Recognition of a clostridial DUF4258 protein by a minibinder

Target, a DUF4258 domain-containing protein from Clostridia: MALSIEEIRKFVNERKIKWRAHMLQRMRERNITRENVIECILKGEIIEQYENDYPYPSCLISWVPKNGSPLHVVCAVGDGFLWLITAYFPSEDEWMIDFKTRRK

Starting minibinder, 90 residues: QRERERERERERDFRGYSREEIREEEQRFLNFARAVAQDFLRRGSGSAAARSAASSILLAVRENPDDLELIFLLLQRLEREGGIKIPNFQ

Structure prediction before any mutation:
Amino acid sequence: MALSIEEIRKFVNERKIKWRAHMLQRMRERNITRENVIECILKGEIIEQYENDYPYPSCLISWVPKNGSPLHVVCAVGDGFLWLITAYFPSEDEWMIDFKTRRK
Amino acid sequence: QRERERERERERDFRGYSREEIREEEQRFLNFARAVAQDFLRRGSGSAAARSAASSILLAVRENPDDLELIFLLLQRLEREGGIKIPNFQ
Repeated sequence: MALSIEEIRKFVNERKIKWRAHMLQRMRERNITRENVIECILKGEIIEQYENDYPYPSCLISWVPKNGSPLHVVCAVGDGFLWLITAYFPSEDEWMIDFKTRRK
Repeated sequence: QRERERERERERDFRGYSREEIREEEQRFLNFARAVAQDFLRRGSGSAAARSAASSILLAVRENPDDLELIFLLLQRLEREGGIKIPNFQ
């Protein structure tokens, strides 16, 4: 089942978020803040759907701020929560300059 | 290019975790946070702010174990106030 950005943002607004320990460690390693992640979700767009992910469907959200670094966030929806799975600053080695299209 | 394929694979390695594995990861994180805070307090030194951060971690692990973000922020505070380097959580 494909995830909706509107549904995801609803979980954020309702404070129904679960941060995986993996996510938190990645944020520390990569100097990604909570504010960076929330901004990505609230202002970004879903660029890939992983409908067959287990145990919950997940997606990749991309945000390219006007003044700042592009950010990718992977999240899943299930069991009444938005699960924040991982985050990273996308590389131009793997992504076109829009940071939404994978390089071949 | 194999390097790009490996990077994509690493960025997606979160996928496939069972609910049991997620719960186990959370418990390992809680145990890690508790151990860090206990070790710091056992040393018997540090500023009031650092000792407060360590005590708050122990309280959060006991009273709010579901709030991993809070516990993580308290660990960062302990690292900053205590002038220590907390090892990476596995």

The site centered on the target helix running from Ala21 through Arg28, where the nonpolar Ala21 and Leu24 lay among basic residues. Binder Phe29, Leu68 and Phe72 covered this nonpolar patch, while binder Asp13, Glu25, Glu69 and Glu79 paired with target Arg26, Arg20, Arg34 and Arg28, respectively. The binder's second helix also met a target loop at Pro55 and Tyr56.

All structures and outcomes described here were computed predictions, not measurements. Each candidate was made from the running best, initially the starting design, and its edits were carried forward only if it improved on that design.

1. For the I86F/N88D variant, the predicted strength of binding stayed about the same. Both positions lay in the binder's terminal loop. Residue 86 kept its backbone hydrogen bond to target Arg28, a contact that needs no particular side chain. Binder Asp88 traded a hydrogen bond with target Gln25 for a salt bridge with Arg28, but lay near the like-charged target Glu29. Gains and costs may have canceled, and neither edit was kept.

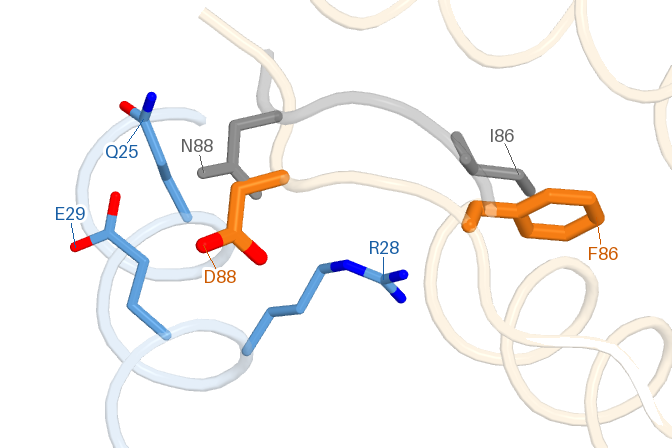
I86F/N88D beside target Gln25, Arg28 and Glu29, with old side chains in gray, new ones in orange and target residues in blue. Here and below, any dashes link polar atoms that lie close in one sampled model; some don't hold up in repeat predictions, and the text doesn't count them.

2. The modeling suggested that E79Y, versus the running best, loosened binding to the target. Glu79, in the binder's fourth helix, had formed a salt bridge with target Arg28, which a neutral tyrosine cannot replace. That loss was a plausible cause, although the candidate could not be placed reliably enough to read its contacts.

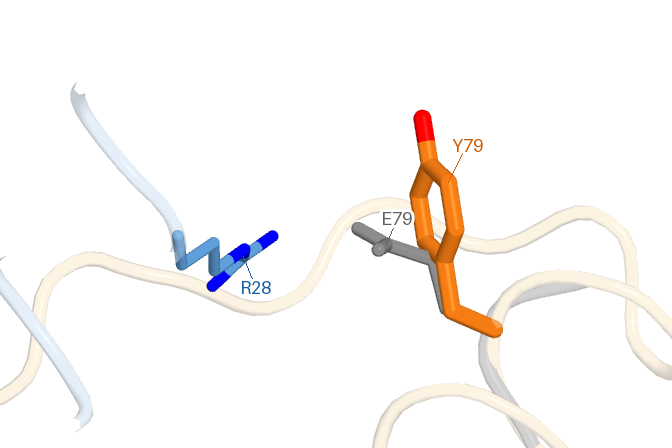
E79Y laid onto the earlier design's pose, beside target Arg28.

3. The computed outcome of E11Y/I86W was no real change in binding. Position 11, in the binder's first helix, made no consistent contact as either residue. Binder Trp86 kept the backbone bond to target Arg28 and added packing against it, but the pose shifted and binder Asn88 lost its hydrogen bond to target Gln25. The larger rings brought no net advantage.

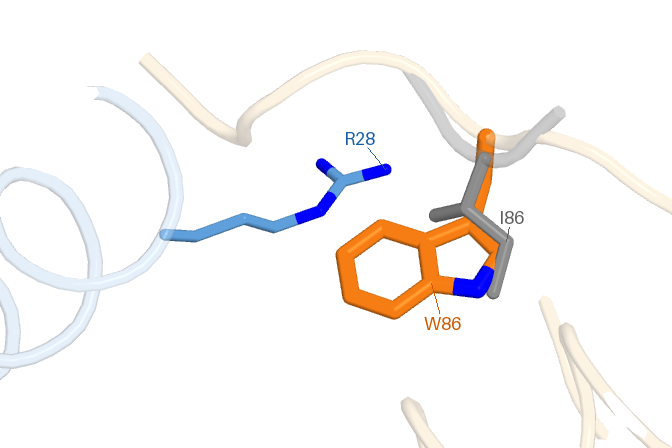
I86W beside target Arg28.

4. The E7Y form of the binder was predicted to grip the target about as tightly. Glu7, in the first helix, had lain near target Glu94. Tyrosine removed that pairing of like charges but found no steady partner, suggesting that relief of this repulsion alone was worth little.

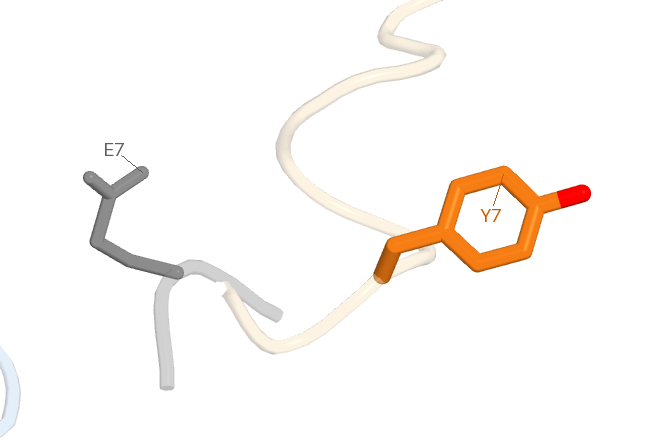
E7Y with the old binder laid onto the new pose and no target residue close enough to draw.

5. For the L68I/F72L variant, the predicted strength of binding shrank sharply. In the binder's fourth helix, Leu68 had rested on target Ala21, and Phe72 on target Leu24, Gln25 and Arg28. The candidate had no dependable pose. Both replacements were still hydrophobic, so shape and size probably mattered at this patch, but the damage could not be assigned to either edit alone.

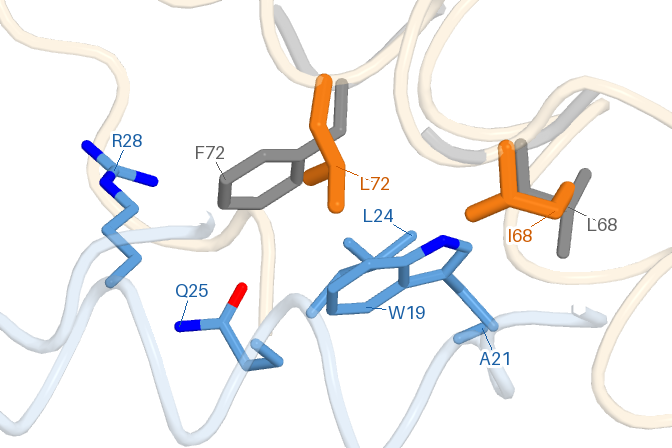
L68I/F72L laid onto the earlier design's pose, with target Trp19, Ala21, Leu24, Gln25 and Arg28.

6. The modeled complex suggested that G16H tightened binding. Gly16, in the loop after the binder's first helix, had only grazed target Tyr54. Histidine, with a flat ring and polar nitrogens, lay against target Asp53 and Tyr54 and hydrogen-bonded to Asp53. The pose also shifted: binder Arg15 reached target Val74 and binder Glu11 paired with target Arg102, while binder Asp13 parted from target Arg26. The gain probably reflected the new hold on the target loop, perhaps aided by this repositioning. The candidate became the running best.

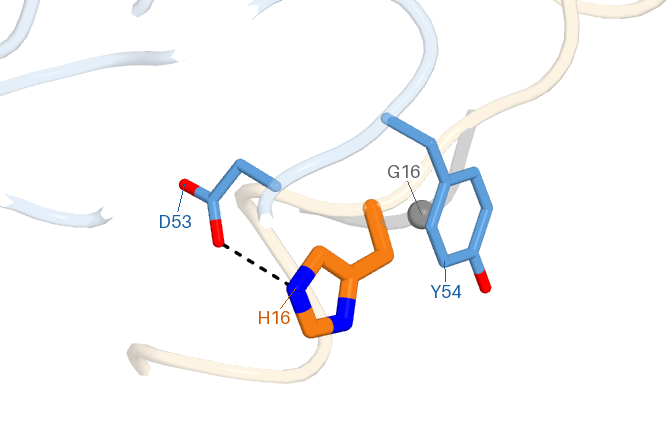
G16H beside target Asp53 and Tyr54.

7. The predicted outcome of F72V was a loss of binding. Binder Phe72 had spanned target Leu24 and Arg28, whereas the short valine reached only Leu24. The salt bridge from binder Glu11 to target Arg102 also disappeared. Together with candidate 5, this suggested that position 72 needed the reach of an aromatic ring.

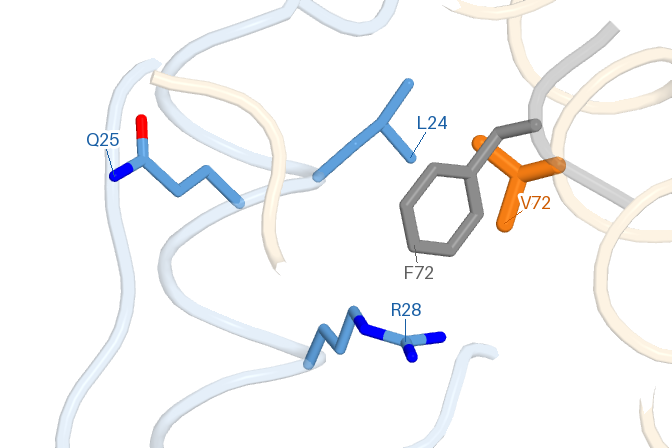
F72V beside target Leu24, Gln25 and Arg28.

8. The Y17L/I86L form of the binder was predicted to grip the target more tightly. Local contacts did not explain this. Binder Tyr17 had lain against target Arg20 and Pro55 and shared a backbone hydrogen bond with Tyr54, whereas Leu17 merely brushed them, and binder Leu86 kept the existing bond to target Arg28. Elsewhere, binder Glu7 and Arg8 gained salt bridges to target Arg30 and Glu94, respectively, so the first helix may have settled more favorably. Both edits were carried forward, their separate shares unknown.

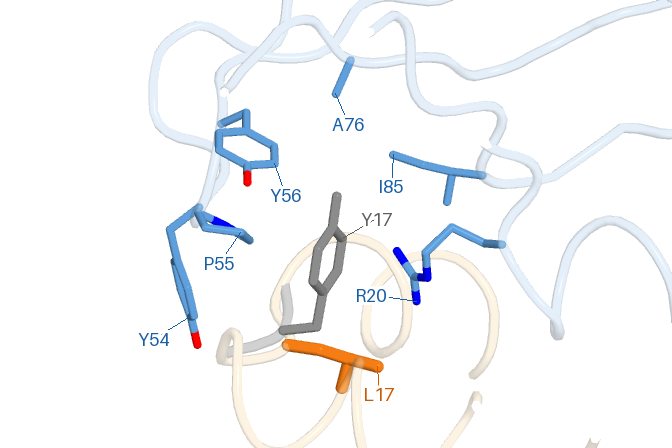
Y17L among target Arg20, Tyr54, Pro55, Tyr56, Ala76 and Ile85.

9. For the L73M variant, the computed strength of binding persisted. In the binder's fourth helix, leucine and methionine both leaned on target Arg34. Either nonpolar chain apparently sufficed beside an arginine, whose hydrocarbon stem offers a surface for packing. Leu73 stayed.

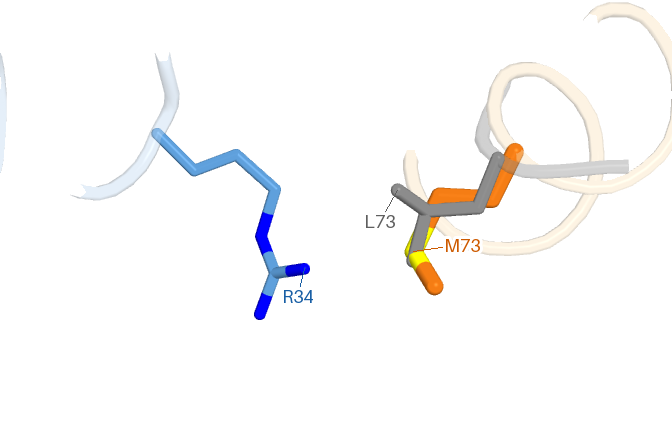
L73M beside target Arg34.

10. The modeled complex suggested that F14A/F72Y, versus the running best, tightened binding. Ala14, in the binder's first helix, preserved the backbone hydrogen bond to target Arg20 and the contact with His22, so neither required a ring. Binder Tyr72 covered target Leu24 and Arg28 as phenylalanine had. These unchanged contacts left the gain unexplained, and both edits entered the running best.

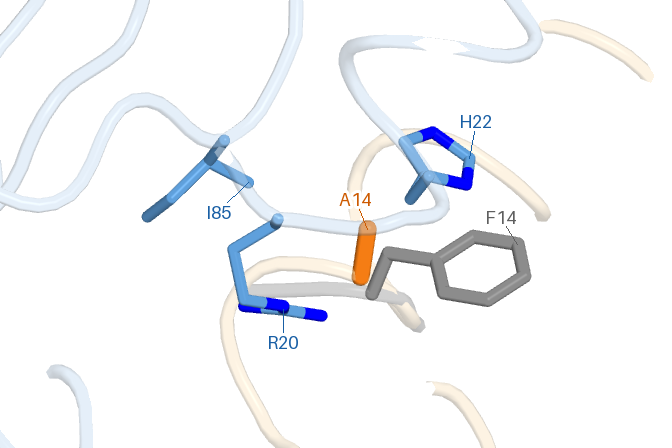
F14A beside target Arg20, His22 and Ile85.

11. The predicted outcome of E11G was no real change in binding. By this stage binder Glu11 formed hydrogen bonds to target His22 and Thr86 and salt bridges to Arg26 and Arg30. Glycine gave these up, while binder Arg15 gained contact with target Ile85. The contacts did not account for such tolerance, although polar bonds often yield little net benefit because they replace bonds to water. Glu11 was retained.

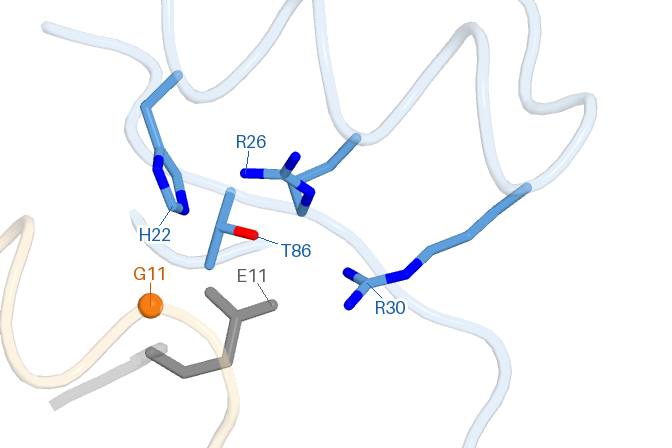
E11G beside target His22, Arg26, Arg30 and Thr86.

12. The A14F/L17K form of the binder was expected to grip the target less tightly. The restored binder Phe14 reached target Ile85 but lacked the backbone bond to Arg20, and binder Lys17 brought a positive charge near that same arginine while making only glancing contacts. Binder Glu7 also lost its salt bridge to target Arg30. Bulk at 14, charge at 17 or both may have unsettled the first helix.

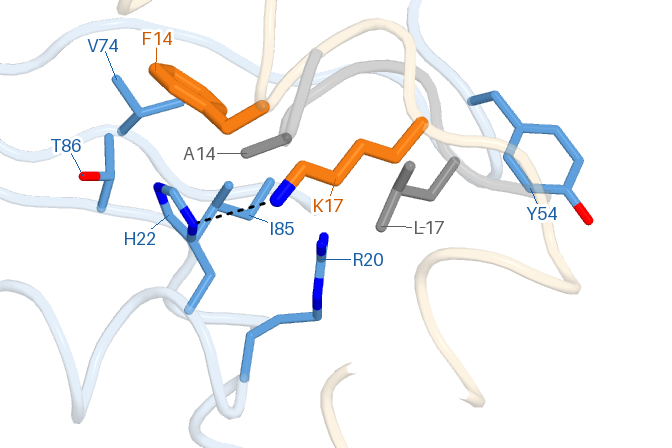
A14F/L17K among target Arg20, His22, Tyr54, Val74, Ile85 and Thr86.

13. For the H16Y/L17Y variant, the predicted strength of binding shrank. Binder Tyr16 scarcely met target Asp53, forfeiting the hydrogen bonds and packing that histidine had made with Asp53 and Tyr54. Binder Tyr17 regained contact with target Arg20. Release of the target loop was a likely cause, though the two edits were not separated.

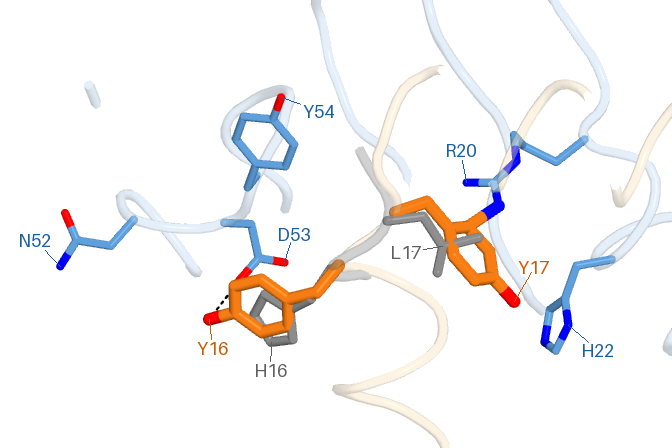
H16Y/L17Y among target Arg20, His22, Asn52, Asp53 and Tyr54.

14. The modeled complex suggested that R10N/L17V left binding essentially unchanged. Asn10, in the binder's first helix, removed a positive charge near target Arg26, and binder Val17 made a backbone hydrogen bond with target Tyr54. Binder Glu11, however, lost its salt bridge to target Arg26, possibly offsetting those benefits. Neither edit was kept.

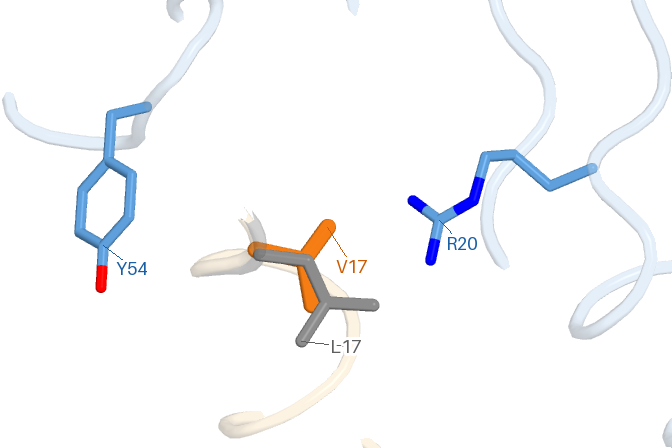
L17V beside target Arg20 and Tyr54.

15. The computed outcome of L17I was no appreciable change in binding. Binder Ile17 rested on target Arg20 and bonded through its backbone to Tyr54, but binder Glu11 again parted from target Arg26. As with valine, closer contact in the loop seemed to come at a price in the first helix, and Leu17 remained.

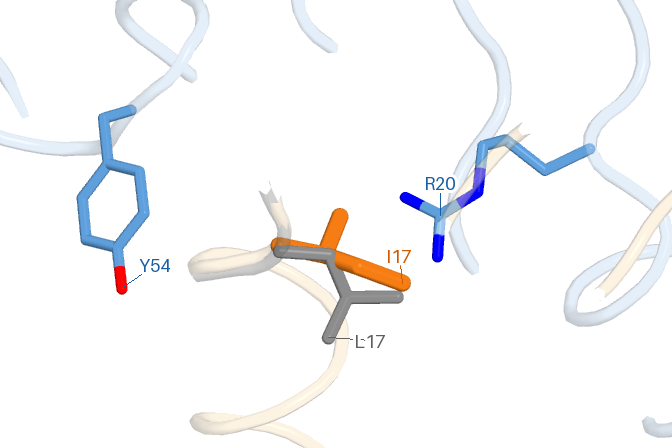
L17I beside target Arg20 and Tyr54.

16. The H16R/Y72F form of the binder was predicted to hold the target about as tightly. Binder Arg16 formed a salt bridge with target Asp53 and preserved the packing and backbone bond at Tyr54, apparently filling histidine's role. Binder Phe72 met the same target residues as tyrosine, Leu24 and Arg28. Unless the edits offset each other, the hydroxyl at 72 mattered little. The running best was unchanged.

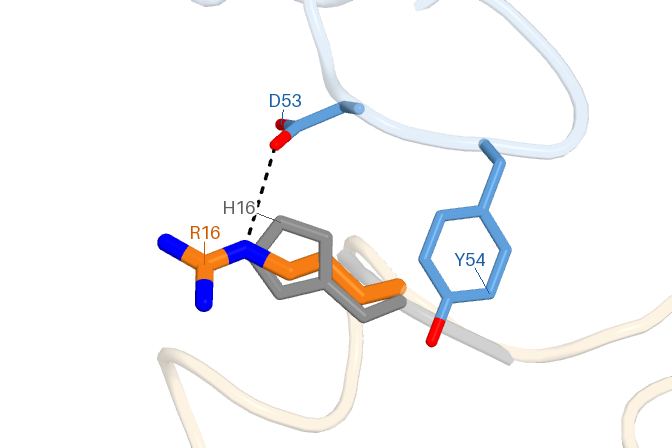
H16R beside target Asp53 and Tyr54.

17. For the F29Y variant, the predicted strength of binding grew. Phe29, in the binder's second helix, had touched target Ala21, and tyrosine extended this contact to Leu24. Binder Phe89 also closed onto target Ala21. Fuller coverage of the nonpolar patch appeared to outweigh the loss of hydrogen bonds from binder Glu25 to the target backbone at Ala21 and His22. The edit was carried forward.

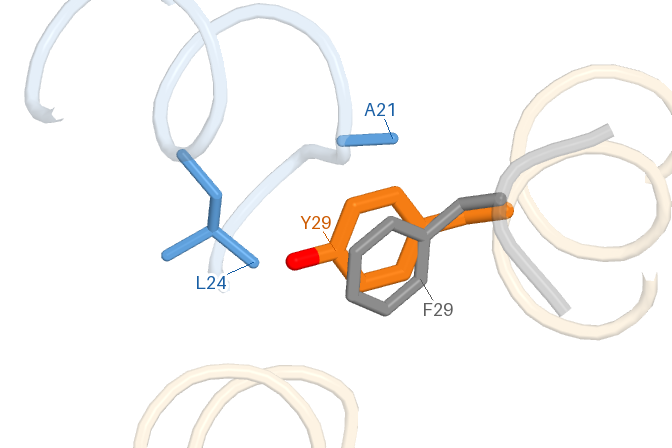
F29Y beside target Ala21 and Leu24.

18. The modeled complex suggested that E7D did not materially change binding. Binder Asp7 kept the salt bridges that glutamate had made with target Arg26 and Arg30. These flexible arginines could presumably accommodate an acid of either length, and Glu7 stayed.

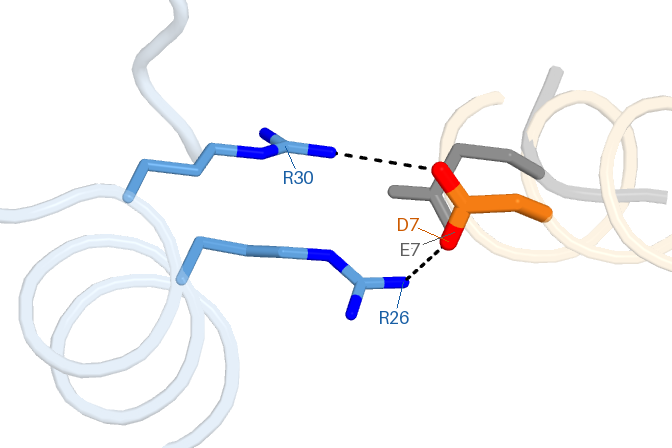
E7D beside target Arg26 and Arg30.

The best design overall was candidate 17, carrying F14A/G16H/Y17L/F29Y/F72Y/I86L. It was predicted to bind far better than the starting design, and its interface was modeled with confidence.

Final sequence: QRERERERERERDARHLSREEIREEEQRYLNFARAVAQDFLRRGSGSAAARSAASSILLAVRENPDDLELIYLLLQRLEREGGIKLPNFQ

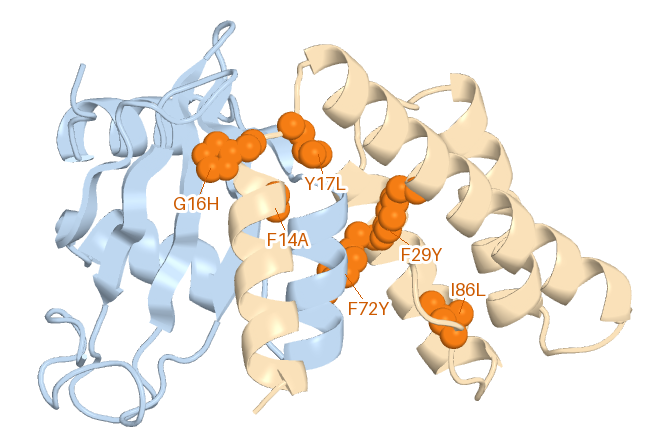
The whole final complex, with the target in pale blue, the binder in pale orange and side chains that differ from the start as orange spheres.

The predictions favored a binder that covered target Ala21 and Leu24 broadly, with tyrosine at binder position 29, tyrosine or phenylalanine at 72, and Leu68 left in place. They also favored a hold on target Asp53 and Tyr54 from a hydrogen-bond donor at binder position 16, either histidine or, apparently, arginine. Nearby, the best design had alanine at 14 and leucine at 17, although each arrived with another edit and isoleucine served equally at 17. Binder position 86 bonded through its backbone and accepted several hydrophobic residues.

Around these contacts, the favored design set binder acids against target arginines: Glu79 against Arg28, Glu25 against Arg20, Glu69 against Arg34, and Glu7 and Glu11 against Arg26 and Arg30. Of these acids, Glu79 appeared important and Glu11 dispensable, while Glu25 and Glu69 were not varied. The predictions argued against replacing Glu79 with tyrosine or shrinking the ring at 72 to an aliphatic chain and, less certainly because the edits were paired, against tyrosine at 16 or 17, phenylalanine at 14 and lysine at 17.